Designing a minibinder against a Bacillales DUF2653 protein

How can a small protein grip a surface that is partly greasy and partly polar? This site on the DUF2653 domain-containing protein from Bacillales sets aliphatic and aromatic side chains, carried on helices, beside an acidic loop. A binder has to cover the nonpolar groups while compensating any polar ones it takes away from water. All structures and binding outcomes here are computed predictions, not laboratory measurements.

Target sequence: MAELIMSEQDIVNAICIDQAWKNEDLLPENVEVELIYDDDEGFSAEVEIPNQNYVLGSFDMIQSIRFYIKEVLQQDPYAASIKLLLDREEGIIASIQ

Starting binder: RPNLPPIYQSMEPEHAFSILEPFADKRPGDADLVIAYFRALAERTDDEDTRRKSREQIARLRQ

This is the structural model for those sequences.
């Protein structure tokens, strides 16, 4: 199974799409996302939509990536493992193997 | 004359198409907006398959 790397922007887009899909009043362009890494708490995403801010943990981030694989890449979202990584040059990325 | 929002510009045109297609069906009240996005995508892409499929979606949504 070939390795796929999702960039920081790809992960942001995946979260935007997944959050908009779950909320009948949102389109992906209405969602703002900031990816966060913390040495103690790990990966998370701060999400901002009209009148609301909230934080997604790493599990929810990975579920958004699975949604992206399924709906955008049109591949089996469970055929590969997904790992969030902190890359010195590229920031927060995801490896899909 | 709506532009294509930045999120759809930050990805490959075929991926932007794959995002827009299901939202057109999920939110029928946004059909005119999604049609405008497909038109903008068709004008931007140099991928003939994406352009053709975008125009097919425009025709479908206008029925």

Each candidate is made from the working design, the best so far, and compared with it. Mutations always refer to the binder.

How does Y8L+R27H affect binding compared with the starting design?

Prediction: It probably underperforms by a wide margin. Binder Y8, in helix 1, lies against target P28 and hydrogen-bonds to E29, while the binder's loop residue R27 bonds to the target backbone at A20, N23, E24 and L26. Leucine lacks the hydroxyl and histidine lacks arginine's reach. The candidate cannot be placed reliably on the target, and either mutation could be responsible.

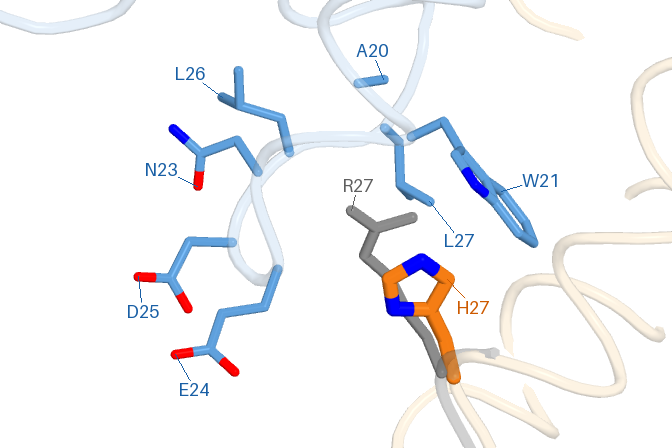
R27H overlaid on the earlier pose near target A20, W21 and N23 to L27, with the old side chain gray, the new one orange and target residues blue. Each close-up shows one of several predicted models, with close polar atoms joined by dashes; the description keeps to bonds found in a majority of the models.

True or false: with I7V, the binder no longer binds as well as the working design?

Prediction: True, it is expected to bind less well. Binder I7, in helix 1, nestles among target N13, C16, P28 and E29. Valine is one carbon smaller and may underfill this space, although its modelled placement is too uncertain to show that.

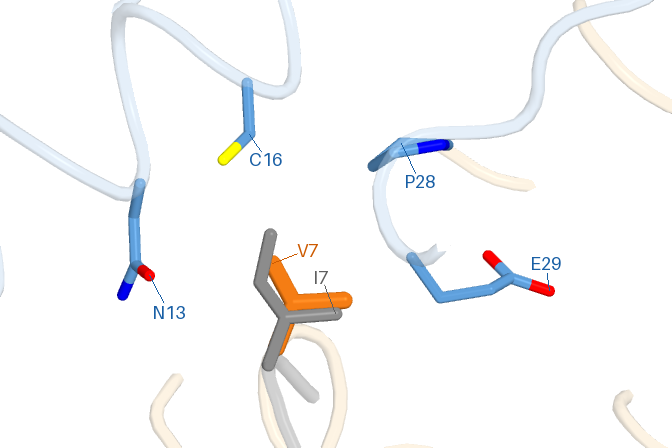
I7V among target N13, C16, P28 and E29.

Relative to the working design, would I19V raise or lower binding?

Prediction: Raise it greatly, most likely. In binder helix 2, both isoleucine and valine touch target I17 and V72. Elsewhere, binder R27 trades backbone hydrogen bonds at target A20 and N23 for one at D25. The smaller side chain may let the helix settle better, but the contacts alone do not explain the gain. I19V enters the working design.

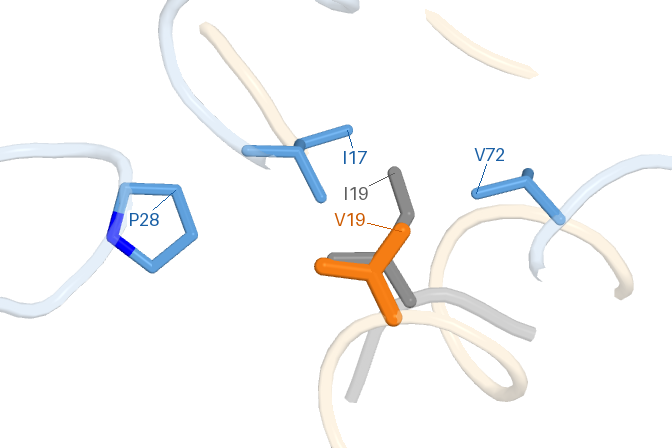
I19V with target I17, P28 and V72.

How does a candidate carrying K26W compare with the working design?

Prediction: It probably underperforms. Binder K26, in helix 2, rests against target W21 and E24 and hydrogen-bonds to the N23 backbone. Tryptophan keeps only the W21 contact, and binder R27 moves a backbone bond from target D25 to N23. The bulky ring may fit poorly beside this loop.

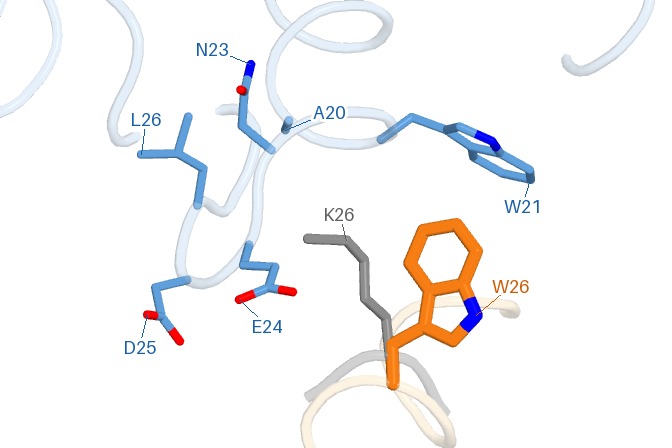
K26W beside target A20, W21 and N23 to L26.

True or false: S10L+R27K weakens binding?

Prediction: True, and the computed loss is large. Binder S10, in helix 1, hydrogen-bonds to target N13, which a leucine side chain cannot do. Binder R27 bonds to the target D25 backbone and touches D25 and L27, and lysine lacks its broad, flat guanidinium group. No dependable pose emerges, and the two effects cannot be separated.

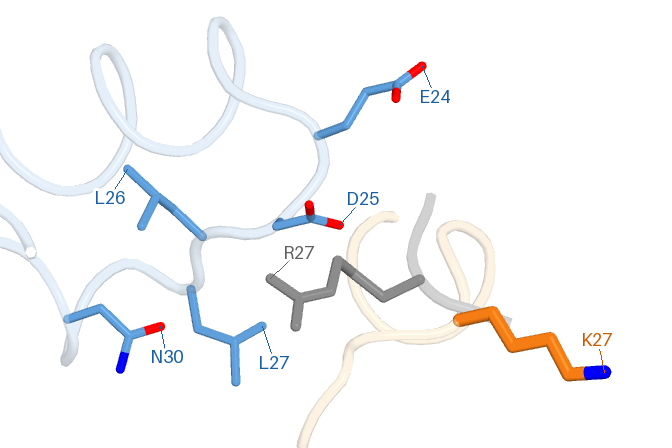
R27K near target E24 to L27 and N30.

Would P22L be expected to raise or lower binding?

Prediction: Raise it, most likely by a lot. Binder P22, in helix 2, touches only target W21. Leucine also reaches F67 and E71, and binder F23 gains a contact with target I17. A flexible aliphatic side chain plausibly fits this aromatic patch better, and replacing proline may steady the helix. P22L joins I19V in the working design.

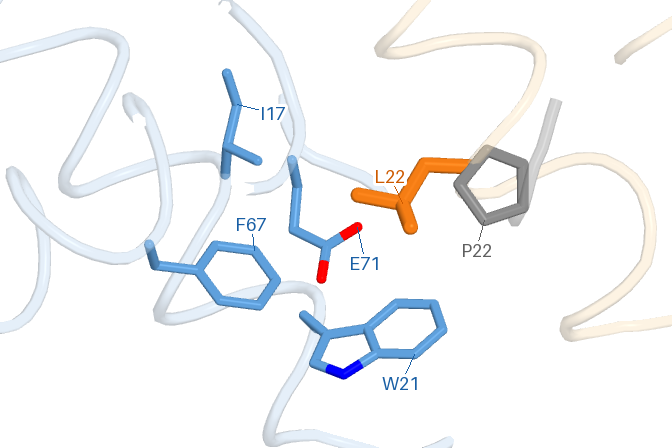
P22L with target I17, W21, F67 and E71.

How does S18T+F23G fare against the working design?

Prediction: It probably falls short. Both positions lie in binder helix 2. F23 spans target I17, A20, W21, L27 and P28, whereas glycine makes no lasting contact. Binder S18 rests on target V72, while threonine only grazes E71, V72 and Q74. Binder L22 also loses target F67 and E71, though R27 gains backbone bonds. The missing ring is the likelier cause, but neither mutation is tested alone.

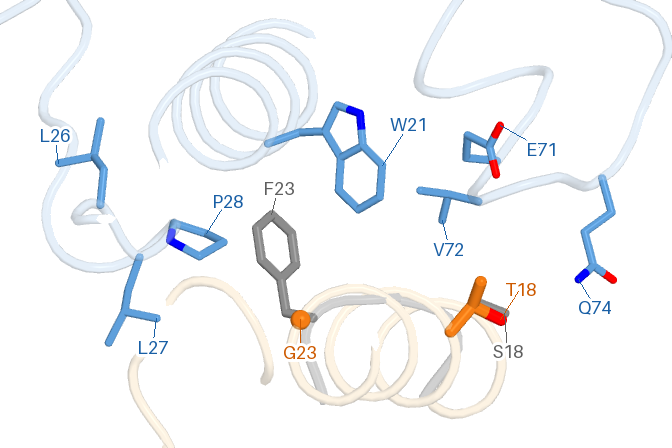
S18T+F23G with target W21, L27, P28, E71, V72 and Q74.

True or false: with F23Y, the binder holds the target less well?

Prediction: False; it is expected to bind about as well. Tyrosine keeps the ring against target A20, W21, L27 and P28 and adds hydrogen bonds to the backbone of I17 and W21. Those bonds may merely repay the cost of removing a hydroxyl from water. The working design keeps F23.

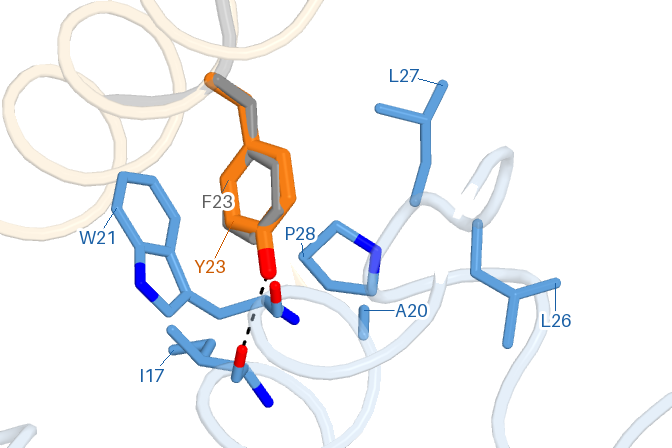
F23Y among target I17, A20, W21 and L26 to P28.

Is S18M likely to raise or lower binding?

Prediction: Neither; it would likely leave binding about unchanged. Methionine preserves serine's contact with target V72 and extends to Q74. Any benefit from the added contact may be offset by the cost of ordering a long, flexible side chain. The mutation is not carried forward.

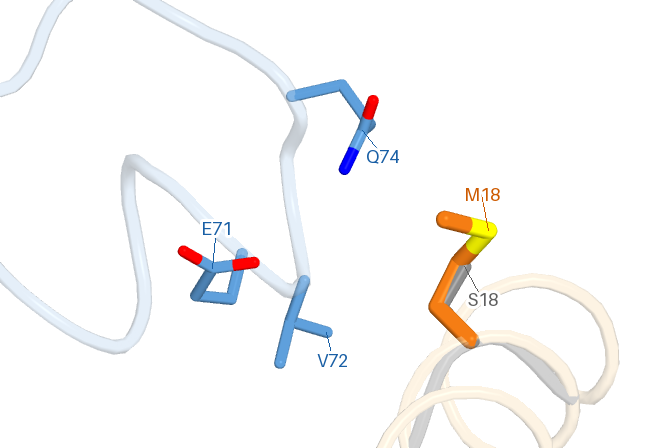
S18M beside target E71, V72 and Q74.

What does I7Q+F23W do to this binder?

Prediction: It probably leaves it far behind the working design. Glutamine bonds to the target P28 backbone and still touches E29, but gives up isoleucine's packing on N13 and C16. Tryptophan retains phenylalanine's partners and adds a backbone bond to target L26. Meanwhile, binder Y8 loses target E29, and binder L22 loses target F67. Polarity at position 7, crowding at 23, or both could explain the result.

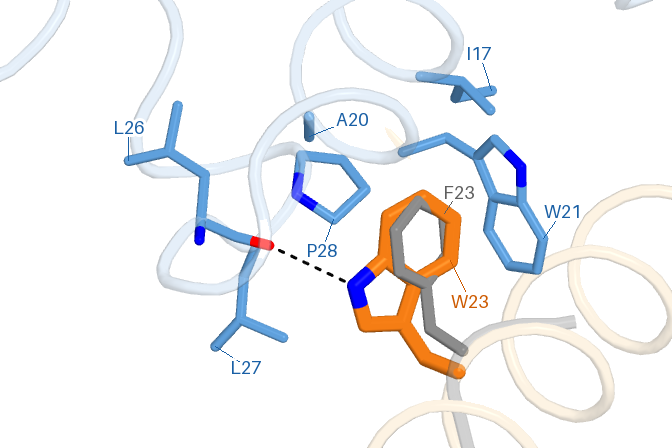
F23W among target I17, A20, W21 and L26 to P28.

True or false: a candidate with P5G+I7G binds less well than the working design?

Prediction: True, much less well in the model. The binder's loop residue P5 lies against target E29, a contact glycine does not sustain, and G7 merely brushes target Q9 and N13. The binder shifts, and its Y8 and S10 lose their hydrogen bonds to target E29 and N13. Lost packing and a looser backbone plausibly unseat this whole segment.

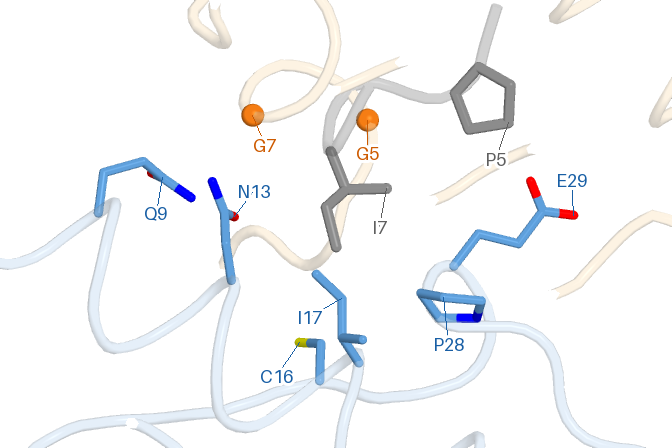
P5G+I7G with target Q9, N13, C16, I17, P28 and E29.

Relative to the working design, would R27Y+Y37R raise or lower binding?

Prediction: Neither, most likely. Binder Y27 keeps a backbone bond to target D25, adds one to L26 and touches L27. In binder helix 3, R37 replaces tyrosine's hydrogen bond to target E29 with a salt bridge. Each new residue may do the old one's job, or a gain may cancel a loss. Neither is retained.

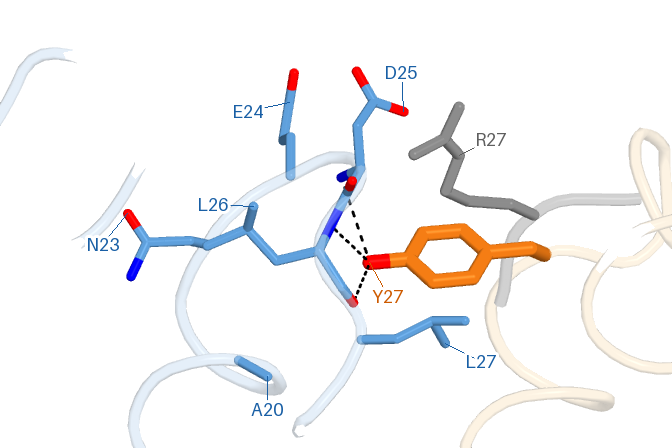
R27Y beside target A20 and N23 to L27.

How does L22Y affect binding compared with the working design?

Prediction: It probably underperforms severely. Tyrosine meets the same target residues as leucine, W21, F67 and E71, so the contacts do not account for the drop. One inference is that a long, rigid ring with a polar tip fits this patch less comfortably than leucine.

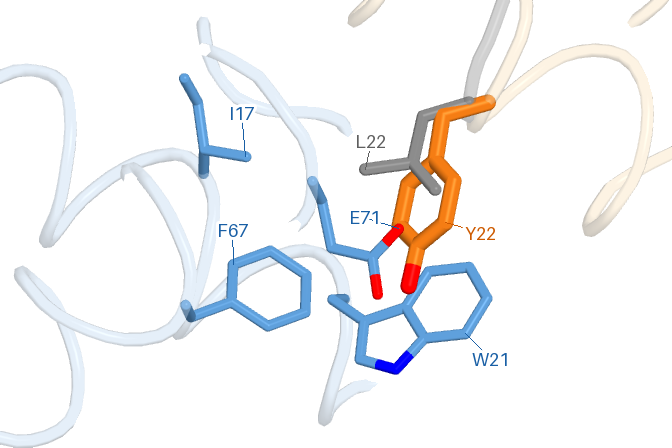
L22Y with target I17, W21, F67 and E71.

True or false: Y8H reduces binding to the target?

Prediction: True, and the expected reduction is large. Binder Y8 both leans on and hydrogen-bonds to target E29, whereas histidine finds no stable partner. Neighbouring I7 also loses target C16 and E29 while picking up I17. Tyrosine's reach seems to help hold helix 1 in place.

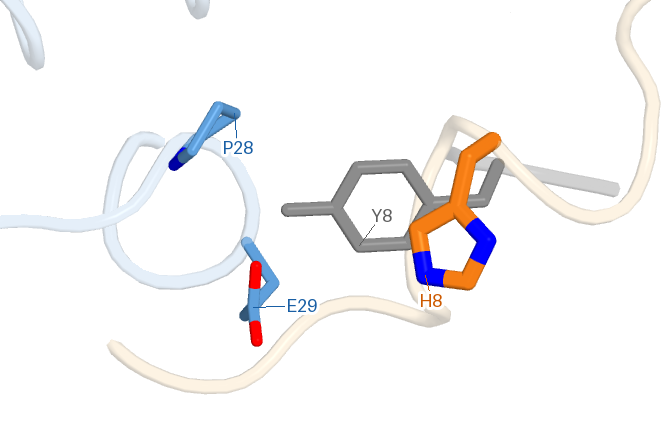
Y8H beside target P28 and E29.

Would H15N be expected to strengthen or weaken binding?

Prediction: Neither; binding would likely stay about the same. Binder H15, in helix 2, touches target V72 and L73, and asparagine keeps only V72. The L73 contact therefore appears to contribute little. H15 stays in the working design.

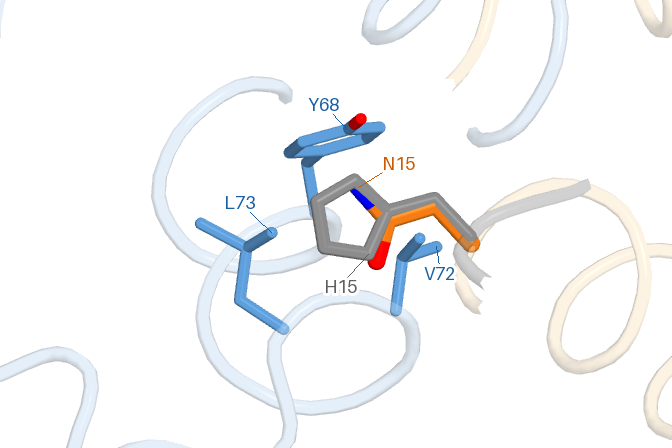
H15N near target Y68, V72 and L73.

How does S18I+V34F measure up to the working design?

Prediction: It probably outperforms it. Isoleucine at binder position 18 covers target Q74 as well as V72. In binder helix 3, V34 has no persistent target contact, but phenylalanine reaches target L27. Binder R27 shifts its packing from target D25 to L27, and binder L22 loses target E71. Extra nonpolar burial is a reasonable explanation, though neither mutation can be credited alone. Both enter the working design.

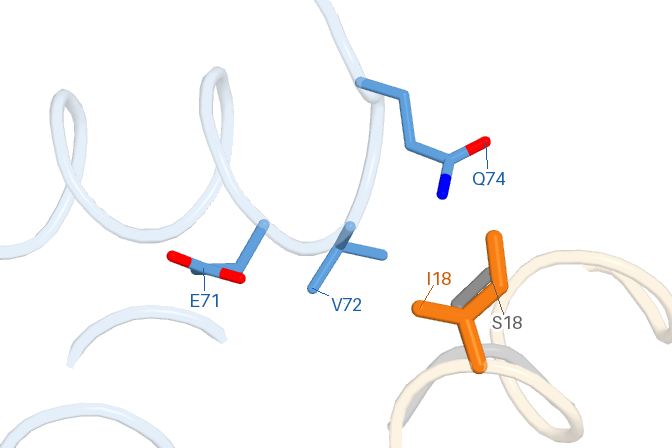
S18I beside target E71, V72 and Q74.

True or false: with I18L, the binder no longer binds as well?

Prediction: False; modelled binding is about equal. Leucine and isoleucine are the same size, and both lie against target V72 and Q74, so the position of the branch seems unimportant here. I18 is kept.

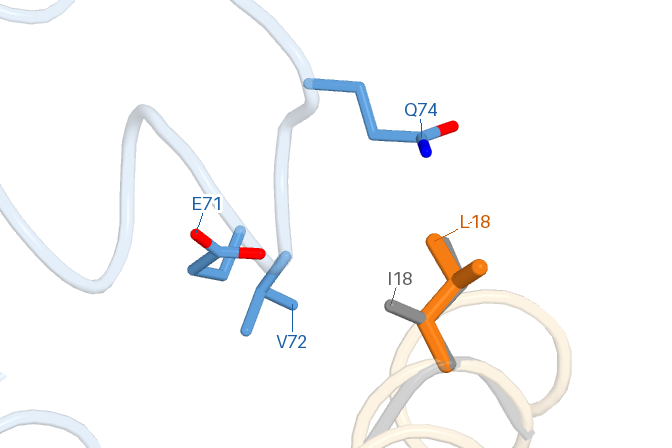
I18L beside target E71, V72 and Q74.

Would K26E raise or lower binding relative to the working design?

Prediction: Neither, most likely. Binder K26 now hydrogen-bonds to the backbone of target A20 and W21. Glutamate loses those bonds and reverses the charge, yet still rests on W21. Bonds at this position may be worth little because water can replace them. K26 is kept.

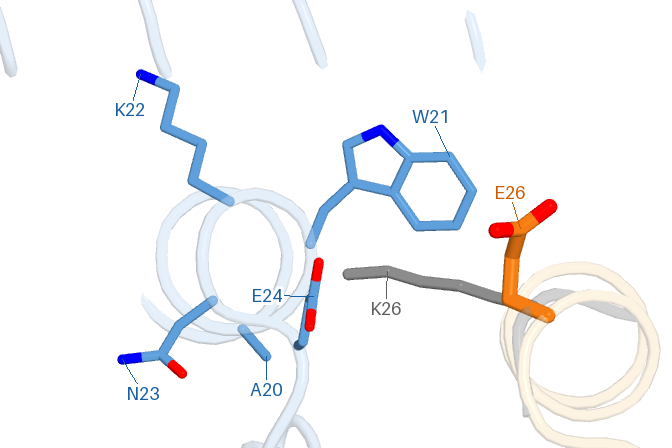
K26E near target A20 to E24.

The best design overall carries S18I+I19V+P22L+V34F. It is predicted to bind far better than the starting design, and its interface is modelled with confidence.

Final binder: RPNLPPIYQSMEPEHAFIVLELFADKRPGDADLFIAYFRALAERTDDEDTRRKSREQIARLRQ

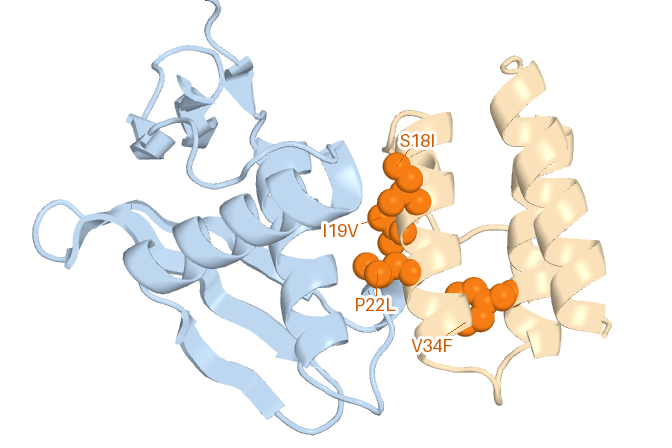
The final complex, with the target pale blue, the binder pale orange and the side chains of S18I+I19V+P22L+V34F as orange spheres.

The predictions favor a closely fitted nonpolar face on binder helix 2: valine at 19 against target I17 and V72, leucine at 22 against target W21, and phenylalanine or tyrosine at 23 among target A20, W21, L27 and P28. They also favor isoleucine or leucine at 18, beside target V72 and Q74, together with phenylalanine at 34 on target L27. Helix 1 appears to supply a second anchor, with binder I7 packed among target N13, C16 and P28, and binder Y8 hydrogen-bonded to target E29.

Around these anchors there is more latitude. Binder position 15 accepts asparagine and 26 accepts glutamate, while 27 and 37 can swap arginine and tyrosine and still engage the target's loop backbone and E29. The predictions argue against shortening I7 or Y8, and against isoleucine at 19, proline or tyrosine at 22 and tryptophan at 26. Removing the ring at 23 also looks unfavorable, though that evidence comes from a paired mutation. On this surface, predicted binding follows the size and shape of a side chain more closely than the number of neighbours it touches.